Mutating a minibinder against an ArsR family regulator

The target, an ArsR family transcriptional regulator from Alphaproteobacteria: MILSVLSALAEPTRLRAMHMLRDGEEHCVCELMQAIGATQSRMSRHMQVLKQAGLVVDRRDAQWVRYRRNSDVPSEVRAVLDAVLAVNFDEERKVA

The starting binder, 86 residues long: NMKSLSEMLSEMVDILDEMAKKAKTLDAANAYMRRLDAMLAELEKRGGAGHSDVKKIDSAISKVMKAVQKGEDGMKYVEAAKAEFQ

Computed backbone of the complex, before any changes:
Amino acid sequence: MILSVLSALAEPTRLRAMHMLRDGEEHCVCELMQAIGATQSRMSRHMQVLKQAGLVVDRRDAQWVRYRRNSDVPSEVRAVLDAVLAVNFDEERKVA
Amino acid sequence: NMKSLSEMLSEMVDILDEMAKKAKTLDAANAYMRRLDAMLAELEKRGGAGHSDVKKIDSAISKVMKAVQKGEDGMKYVEAAKAEFQ
């Protein structure tokens, strides 16, 4: 379980998506696409990886999907996730 | 410097073939998908998200990934992509 969680988080697009879901609110796939710069099919594939790791849940809303972080993760998984998301992350920075 | 669109599509089919043959876990499949995702993003930038070849390779990637996740053989989707791009 923990290795699948870590593997799911070890990708810039997925990490940014989890950061956006940090507030515990539902976000539509369109909002994620716009903020991250991914097409719907790329975004959908990334969100499926997160869902399979148990980190997000989805809900179909007419023509689109909405995502929220999974509140039912074991407490040890939640602690790892929160620690990961507390680290500042800026993939778009080009120069150190 | 830059690979042509045709060269990138052919290389992506090679990566997809390797994934279909070798990825036995979600972690292994995700490593291949990271490479494919980066190349697909570049194709979309250069050829536009609506380009027929970009849509075709994207569809093949999705079908192979779904097959791998189900423990099924994705090679028919790879062979179709080979016929299209190689």

The site on the target is mostly helical. One stretch supplies Leu3, Ser4, Ser7, Ala8, Glu11 and Arg14, and another supplies Thr39, Ser41, Arg42, Arg45, His46, Gln48, Val49 and Gln52. All structures and binding outcomes here are computed, not measured. Each round makes one mutation in the incumbent, the best binder so far, and is judged against it.

1. The starting binder has no reliably modelled pose, so its Met33, in helix 2, has no contacts to assign. Could phenylalanine in place of Met33 cost the binder grip on the target? Prediction: No, the grip tightens greatly, and this variant becomes the incumbent. Phe33 rests against target Arg45, His46 and Val49, which probably suit a flat, nonpolar ring better than a flexible chain.

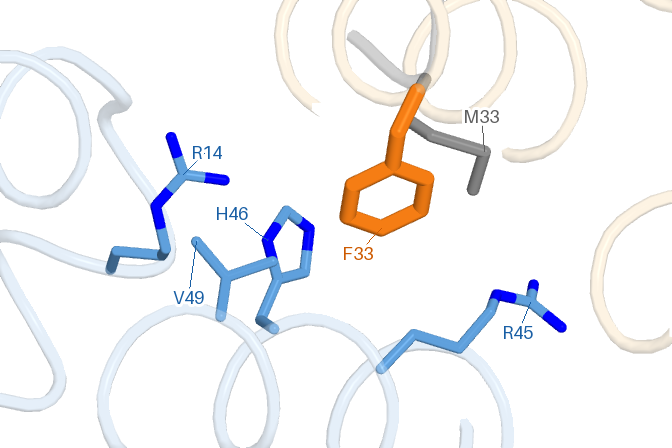
Phenylalanine (orange) in place of Met33 (gray), with target Arg14, Arg45, His46 and Val49 in blue. Only one of the repeated predictions is pictured each time, with dashes for its possible hydrogen bonds; the discussion ignores those that don't recur across predictions.

2. Binder Phe33 touches target Arg45, His46 and Val49. How is binding affected by tyrosine in its place? Prediction: Very negatively, so Phe33 stays. Tyr33 meets only Arg45, hydrogen-bonding to it, and the pose shifts. Binder Glu44 reaches target Ala38 and Thr39, while binder Asn30 and Arg34 lose contacts. The added hydroxyl seems not to fit where the plain ring sits.

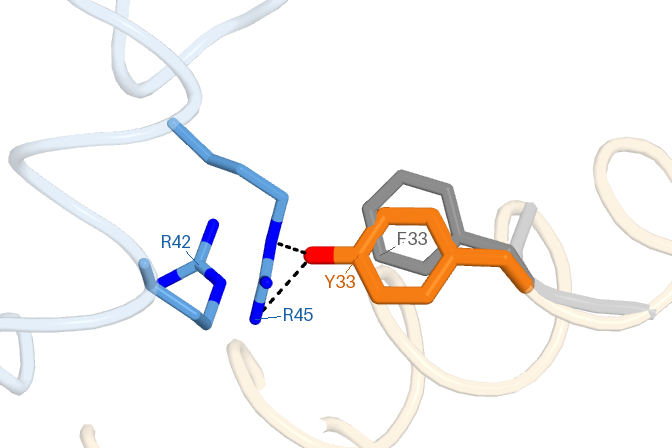
Tyrosine in place of Phe33 near target Arg42 and Arg45, with the old binder overlaid on the new pose.

3. Binder Asp37, in helix 2, forms a salt bridge with target Arg42 and a hydrogen bond to His46, but lies near the target's similarly charged Glu11. Leucine in place of Asp37: keep or toss? Prediction: Toss; binding worsens sharply. No dependable pose remains, suggesting that the two polar bonds outweigh any repulsion.

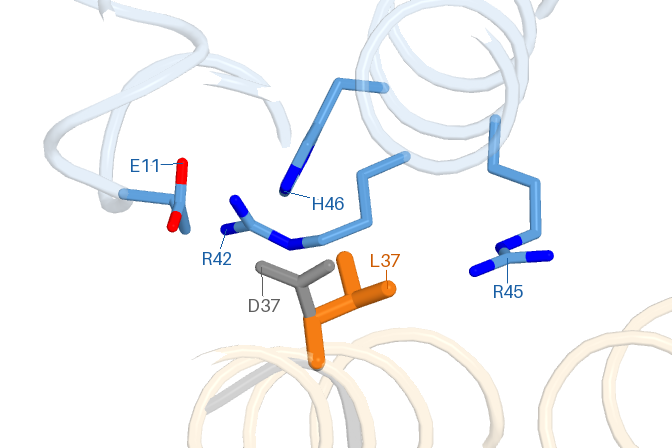
Leucine in place of Asp37, overlaid on the earlier pose, with target Glu11, Arg42, Arg45 and His46.

4. Binder Asp27, in helix 2, lies against target Ser4. Can valine in its place be regarded as beneficial for engaging the target? Prediction: Yes, highly beneficial, and Val27 carries forward. It touches target Leu3, Ser4 and Ser7, while binder Asn30 trades contact with target Val49 for a hydrogen bond to Ser7. A small nonpolar group likely suits the neighbourhood of Leu3 better than a charge does.

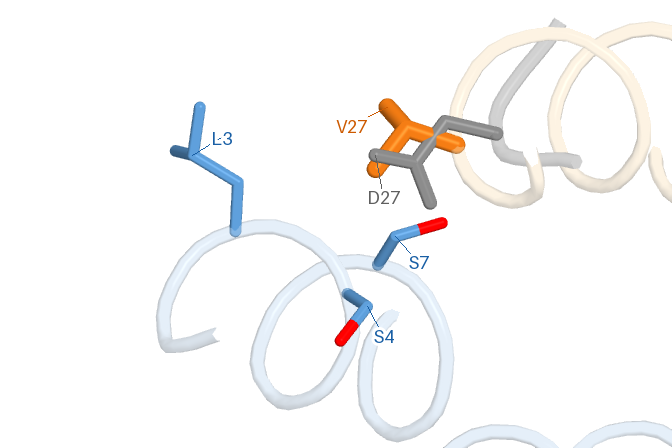
Valine in place of Asp27, with target Leu3, Ser4 and Ser7.

5. Binder Asp58, in helix 3, hydrogen-bonds to target Ser41 and holds target Arg45 through a salt bridge and a backbone hydrogen bond. Does glutamate in its place make the association less stable? Prediction: Yes, far less stable, so Asp58 stays. The variant cannot be placed with confidence. Since the charge is unchanged, the extra length is the likely problem.

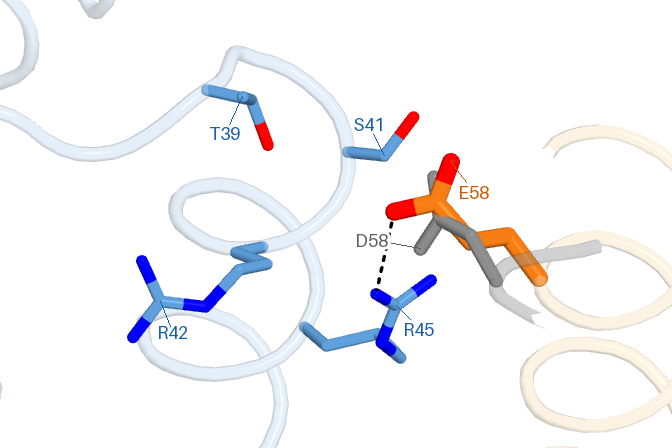
Glutamate in place of Asp58, with target Thr39, Ser41, Arg42 and Arg45.

6. Binder Ile61, in helix 3, leans on target Arg45. Could glutamate in its place cost the binder some grip? Prediction: Yes, the grip loosens greatly, and the incumbent stands. Glu61 keeps the contact and adds a salt bridge to Arg45, while binder Val27 loses target Ser7. Nonpolar cover for this arginine may be worth more than another charge partner.

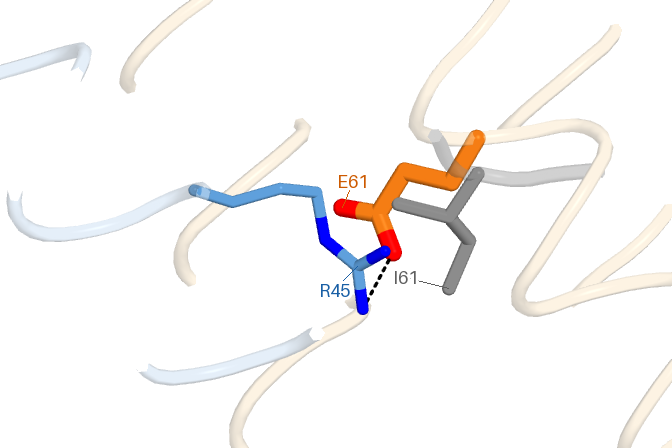
Glutamate in place of Ile61, with target Arg45.

7. Binder Met65, a turn further along helix 3, also touches target Arg45. How is binding affected by glutamate in its place? Prediction: Very negatively, so Met65 remains. No clear pose emerges, perhaps because a carboxylate cannot supply methionine's nonpolar packing.

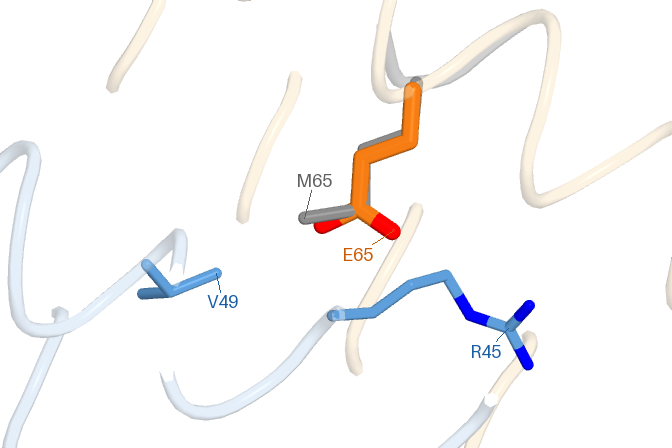
Glutamate in place of Met65, overlaid on the earlier pose, with target Arg45 and Val49.

8. Binder Glu44, in helix 2, only grazes target Thr39 and Arg42. Threonine in place of Glu44: keep or toss? Prediction: Toss; binding worsens. Thr44 makes no consistent contact with the target, though losing so faint a touch hardly explains the decline.

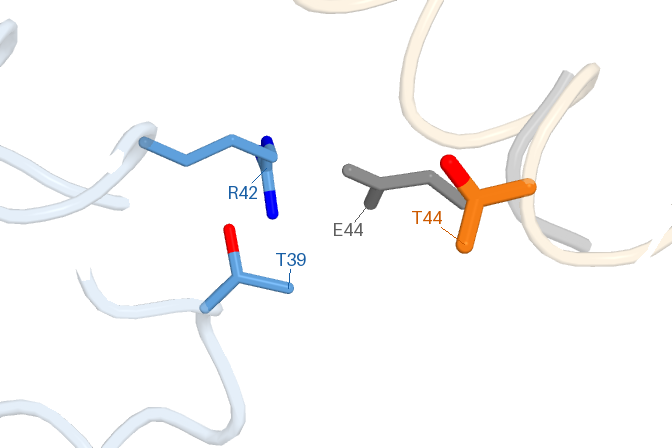
Threonine in place of Glu44, with target Thr39 and Arg42.

9. Binder Asn30, in helix 2, hydrogen-bonds to target Ser7. Can isoleucine in its place be regarded as beneficial? Prediction: No, it is strongly detrimental, and Asn30 stays. The binder's placement becomes uncertain. Isoleucine's side chain cannot make that bond, and its branched shape may also fit poorly.

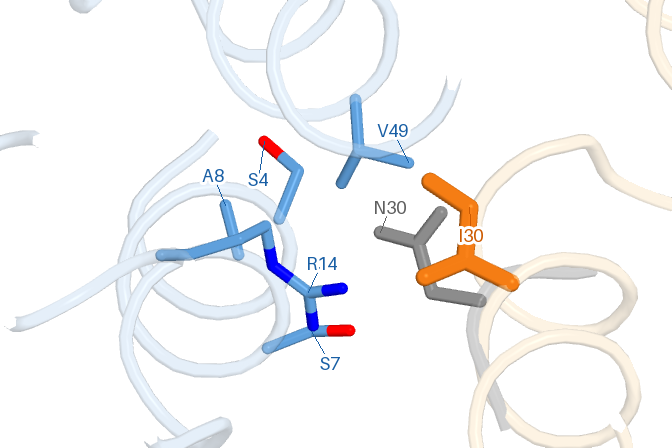
Isoleucine in place of Asn30, overlaid on the earlier pose, with target Ser4, Ser7, Ala8, Arg14 and Val49.

10. Binder Arg34, in helix 2, hydrogen-bonds to the backbone of target Ala10 and touches Glu11 beside it. Does aspartate in place of Arg34 make the association less stable? Prediction: No, it becomes more stable, giving a new incumbent. Asp34 still touches Glu11 and forms a salt bridge with target Arg14, the probable source of the gain.

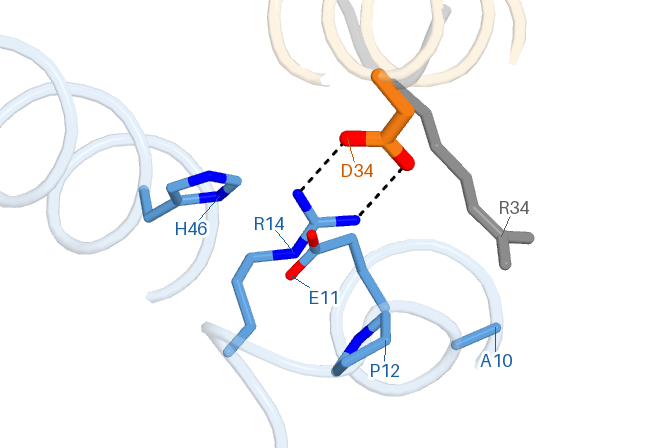
Aspartate in place of Arg34, with target Ala10, Glu11 and Arg14.

11. Binder Asp37 still bonds to target Arg42 and His46, close to Glu11. Could tyrosine in its place cost the binder some grip? Prediction: Yes, the grip loosens, so Asp37 stays. Tyr37 lies against Arg42 and His46 without the polar bonds. Despite some new contacts elsewhere, binder Leu40 leaves Arg42 and binder Asp58 loses its hydrogen bonds. As with leucine, bulk seems a poor substitute for a short acid.

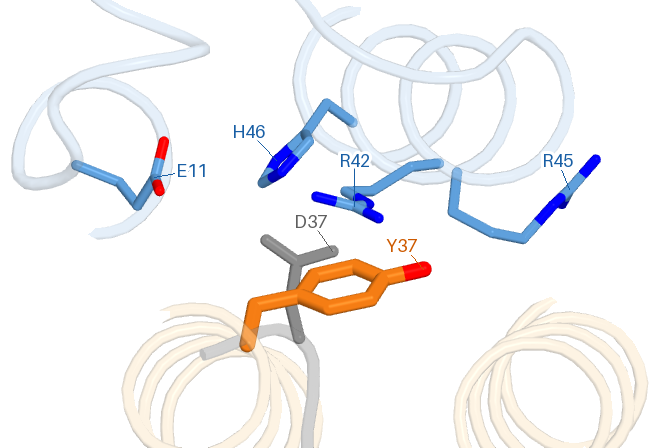
Tyrosine in place of Asp37, with target Glu11, Arg42, Arg45 and His46.

12. Binder Asp34 touches target Glu11 and pairs with target Arg14. How is binding affected by histidine in its place? Prediction: Very negatively, and Asp34 is retained. His34 merely brushes Glu11 and makes no salt bridge. Like arginine, it lacks the negative charge that Arg14 appears to favor.

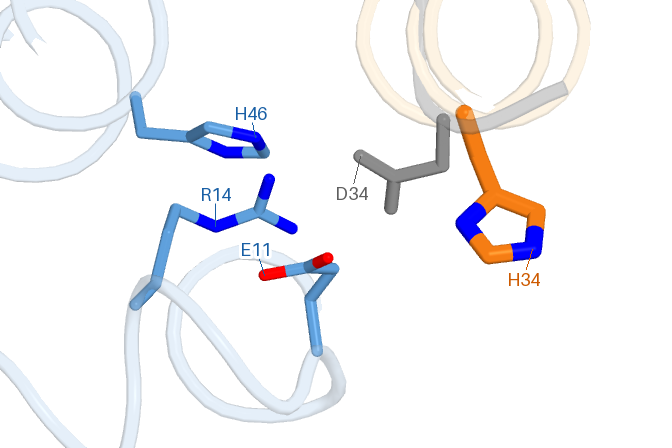
Histidine in place of Asp34, with target Glu11, Arg14 and His46.

13. Binder Phe33 still covers target Arg45, His46 and Val49. Glutamate in place of Phe33: keep or toss? Prediction: Toss; binding worsens greatly. Glu33 forms salt bridges with target Arg14 and Arg45 but leaves His46 and Val49. Binder Asp37 and Gln69 gain polar bonds, while binder Asp58 and Ser62 lose hydrogen bonds to Arg45. Charge pairing apparently cannot replace the ring's fit.

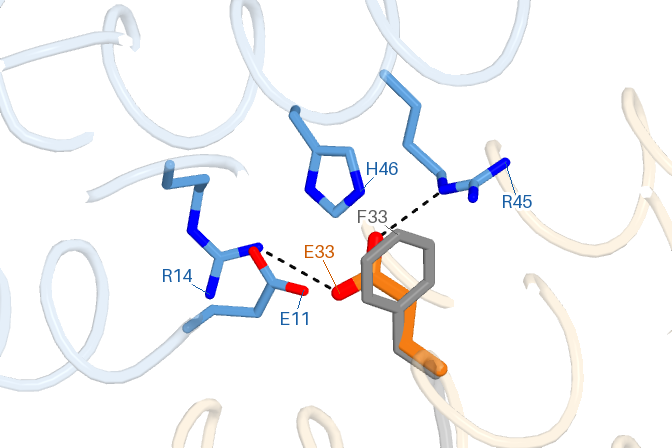
Glutamate in place of Phe33 near target Glu11, Arg14, Arg45 and His46, with the old binder overlaid on the new pose.

14. Binder Leu40, in helix 2, rests on target Arg42. Can tyrosine in its place be regarded as beneficial? Prediction: No, it is largely inconsequential, so Leu40 stays. Tyr40 also rests on Arg42, suggesting that either side chain serves. New contacts from binder Ala41 to Arg42 and from binder Glu44 to target Thr39 bring no evident benefit.

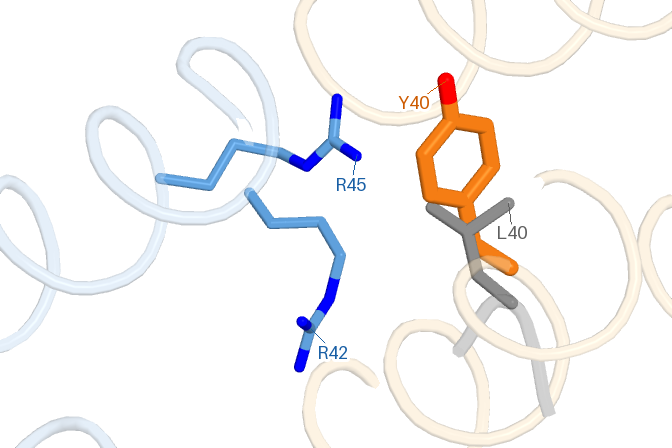
Tyrosine in place of Leu40, with target Arg42 and Arg45.

15. Binder Leu26, in helix 2, touches target Ser4 and Gln52. Does asparagine in its place make the association less stable? Prediction: No, stability is about the same, and the incumbent stands. Asn26 only skims target Ser4, Ser7 and Gln52, so leucine's packing probably contributes little.

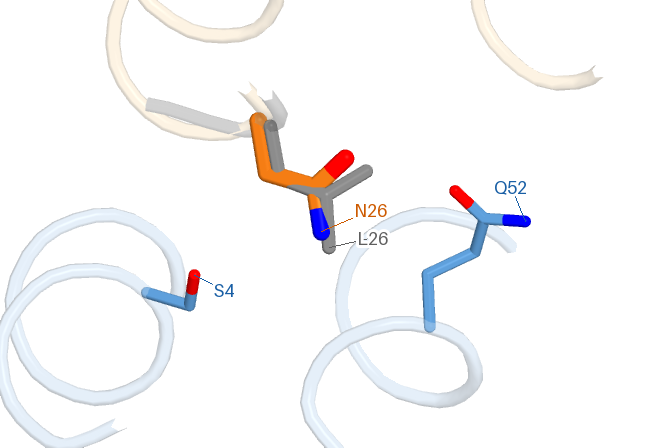
Asparagine in place of Leu26, with target Ser4 and Gln52.

16. Binder Gln69, in helix 3, sits against target Gln52. Could threonine in its place cost the binder some grip? Prediction: No, the grip stays much as before, and Gln69 remains. Thr69 keeps the contact, which seems not to require a long side chain.

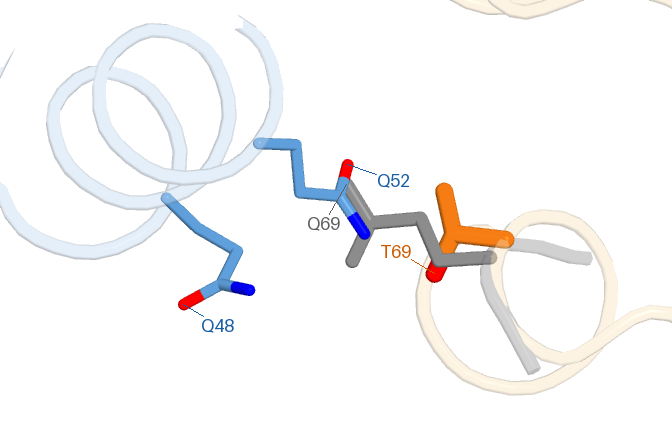
Threonine in place of Gln69, with target Gln48 and Gln52.

17. Binder Glu44 has only glancing contact with target Thr39 and Arg42. How is binding affected by leucine in its place? Prediction: It isn't, really, so Glu44 stays. Leu44 grazes the same pair. The charge therefore looks dispensable, and threonine's poorer showing may reflect its shorter reach or weaker tendency to form helices.

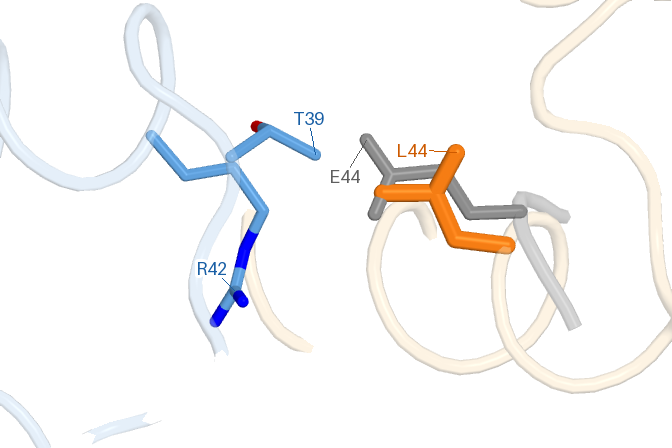
Leucine in place of Glu44, with target Thr39 and Arg42.

18. Binder Leu26 still meets target Ser4 and Gln52. Threonine in place of Leu26: keep or toss? Prediction: Either; binding is essentially unaffected, and the incumbent stands. Thr26 touches only Ser4, again suggesting an undemanding position.

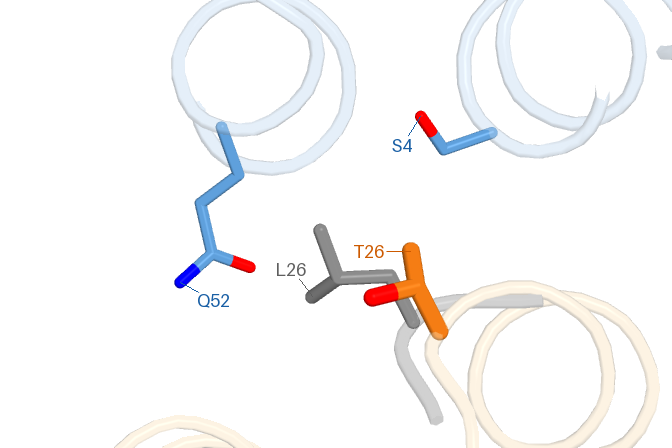
Threonine in place of Leu26, with target Ser4 and Gln52.

The best design overall is the incumbent from round 10, which carries Val27, Phe33 and Asp34. It has a confidently modelled interface and is predicted to bind far better than the start.

Its sequence: NMKSLSEMLSEMVDILDEMAKKAKTLVAANAYFDRLDAMLAELEKRGGAGHSDVKKIDSAISKVMKAVQKGEDGMKYVEAAKAEFQ

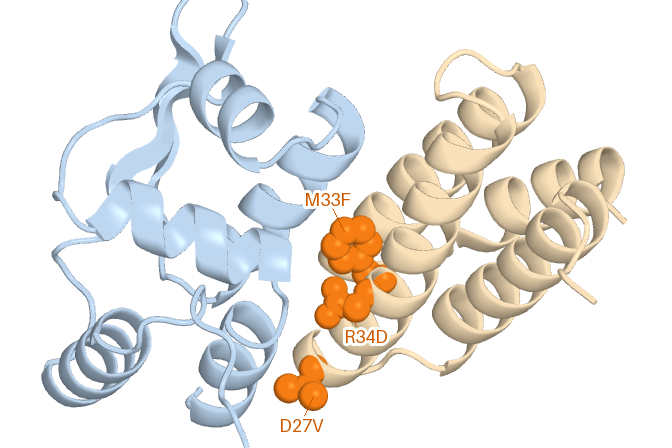
The final complex, with the target in pale blue, the binder in pale orange and the side chains that differ from the start as orange spheres.

The predictions favor a binder that combines nonpolar packing with short acids facing the target's arginines. On binder helix 2, that means a small nonpolar residue at 27, a hydrogen-bonding asparagine at 30, phenylalanine at 33, and aspartates at 34 and 37 to meet target Arg14 and Arg42. On helix 3, binder Asp58, Ile61 and Met65 surround target Arg45, joined by a hydrogen bond from the untested Ser62. Binder positions 26, 40 and 69 tolerate the replacements tried, and 44 accepts leucine but not threonine.

The predictions argue against adding a hydroxyl to the ring at 33, removing the acids at 34 or 37, lengthening the one at 58, or putting isoleucine at 30. They also disfavor glutamate at 33, 61 and 65: even beside a target arginine, a possible salt bridge appears to be a poor trade for a well-placed nonpolar side chain.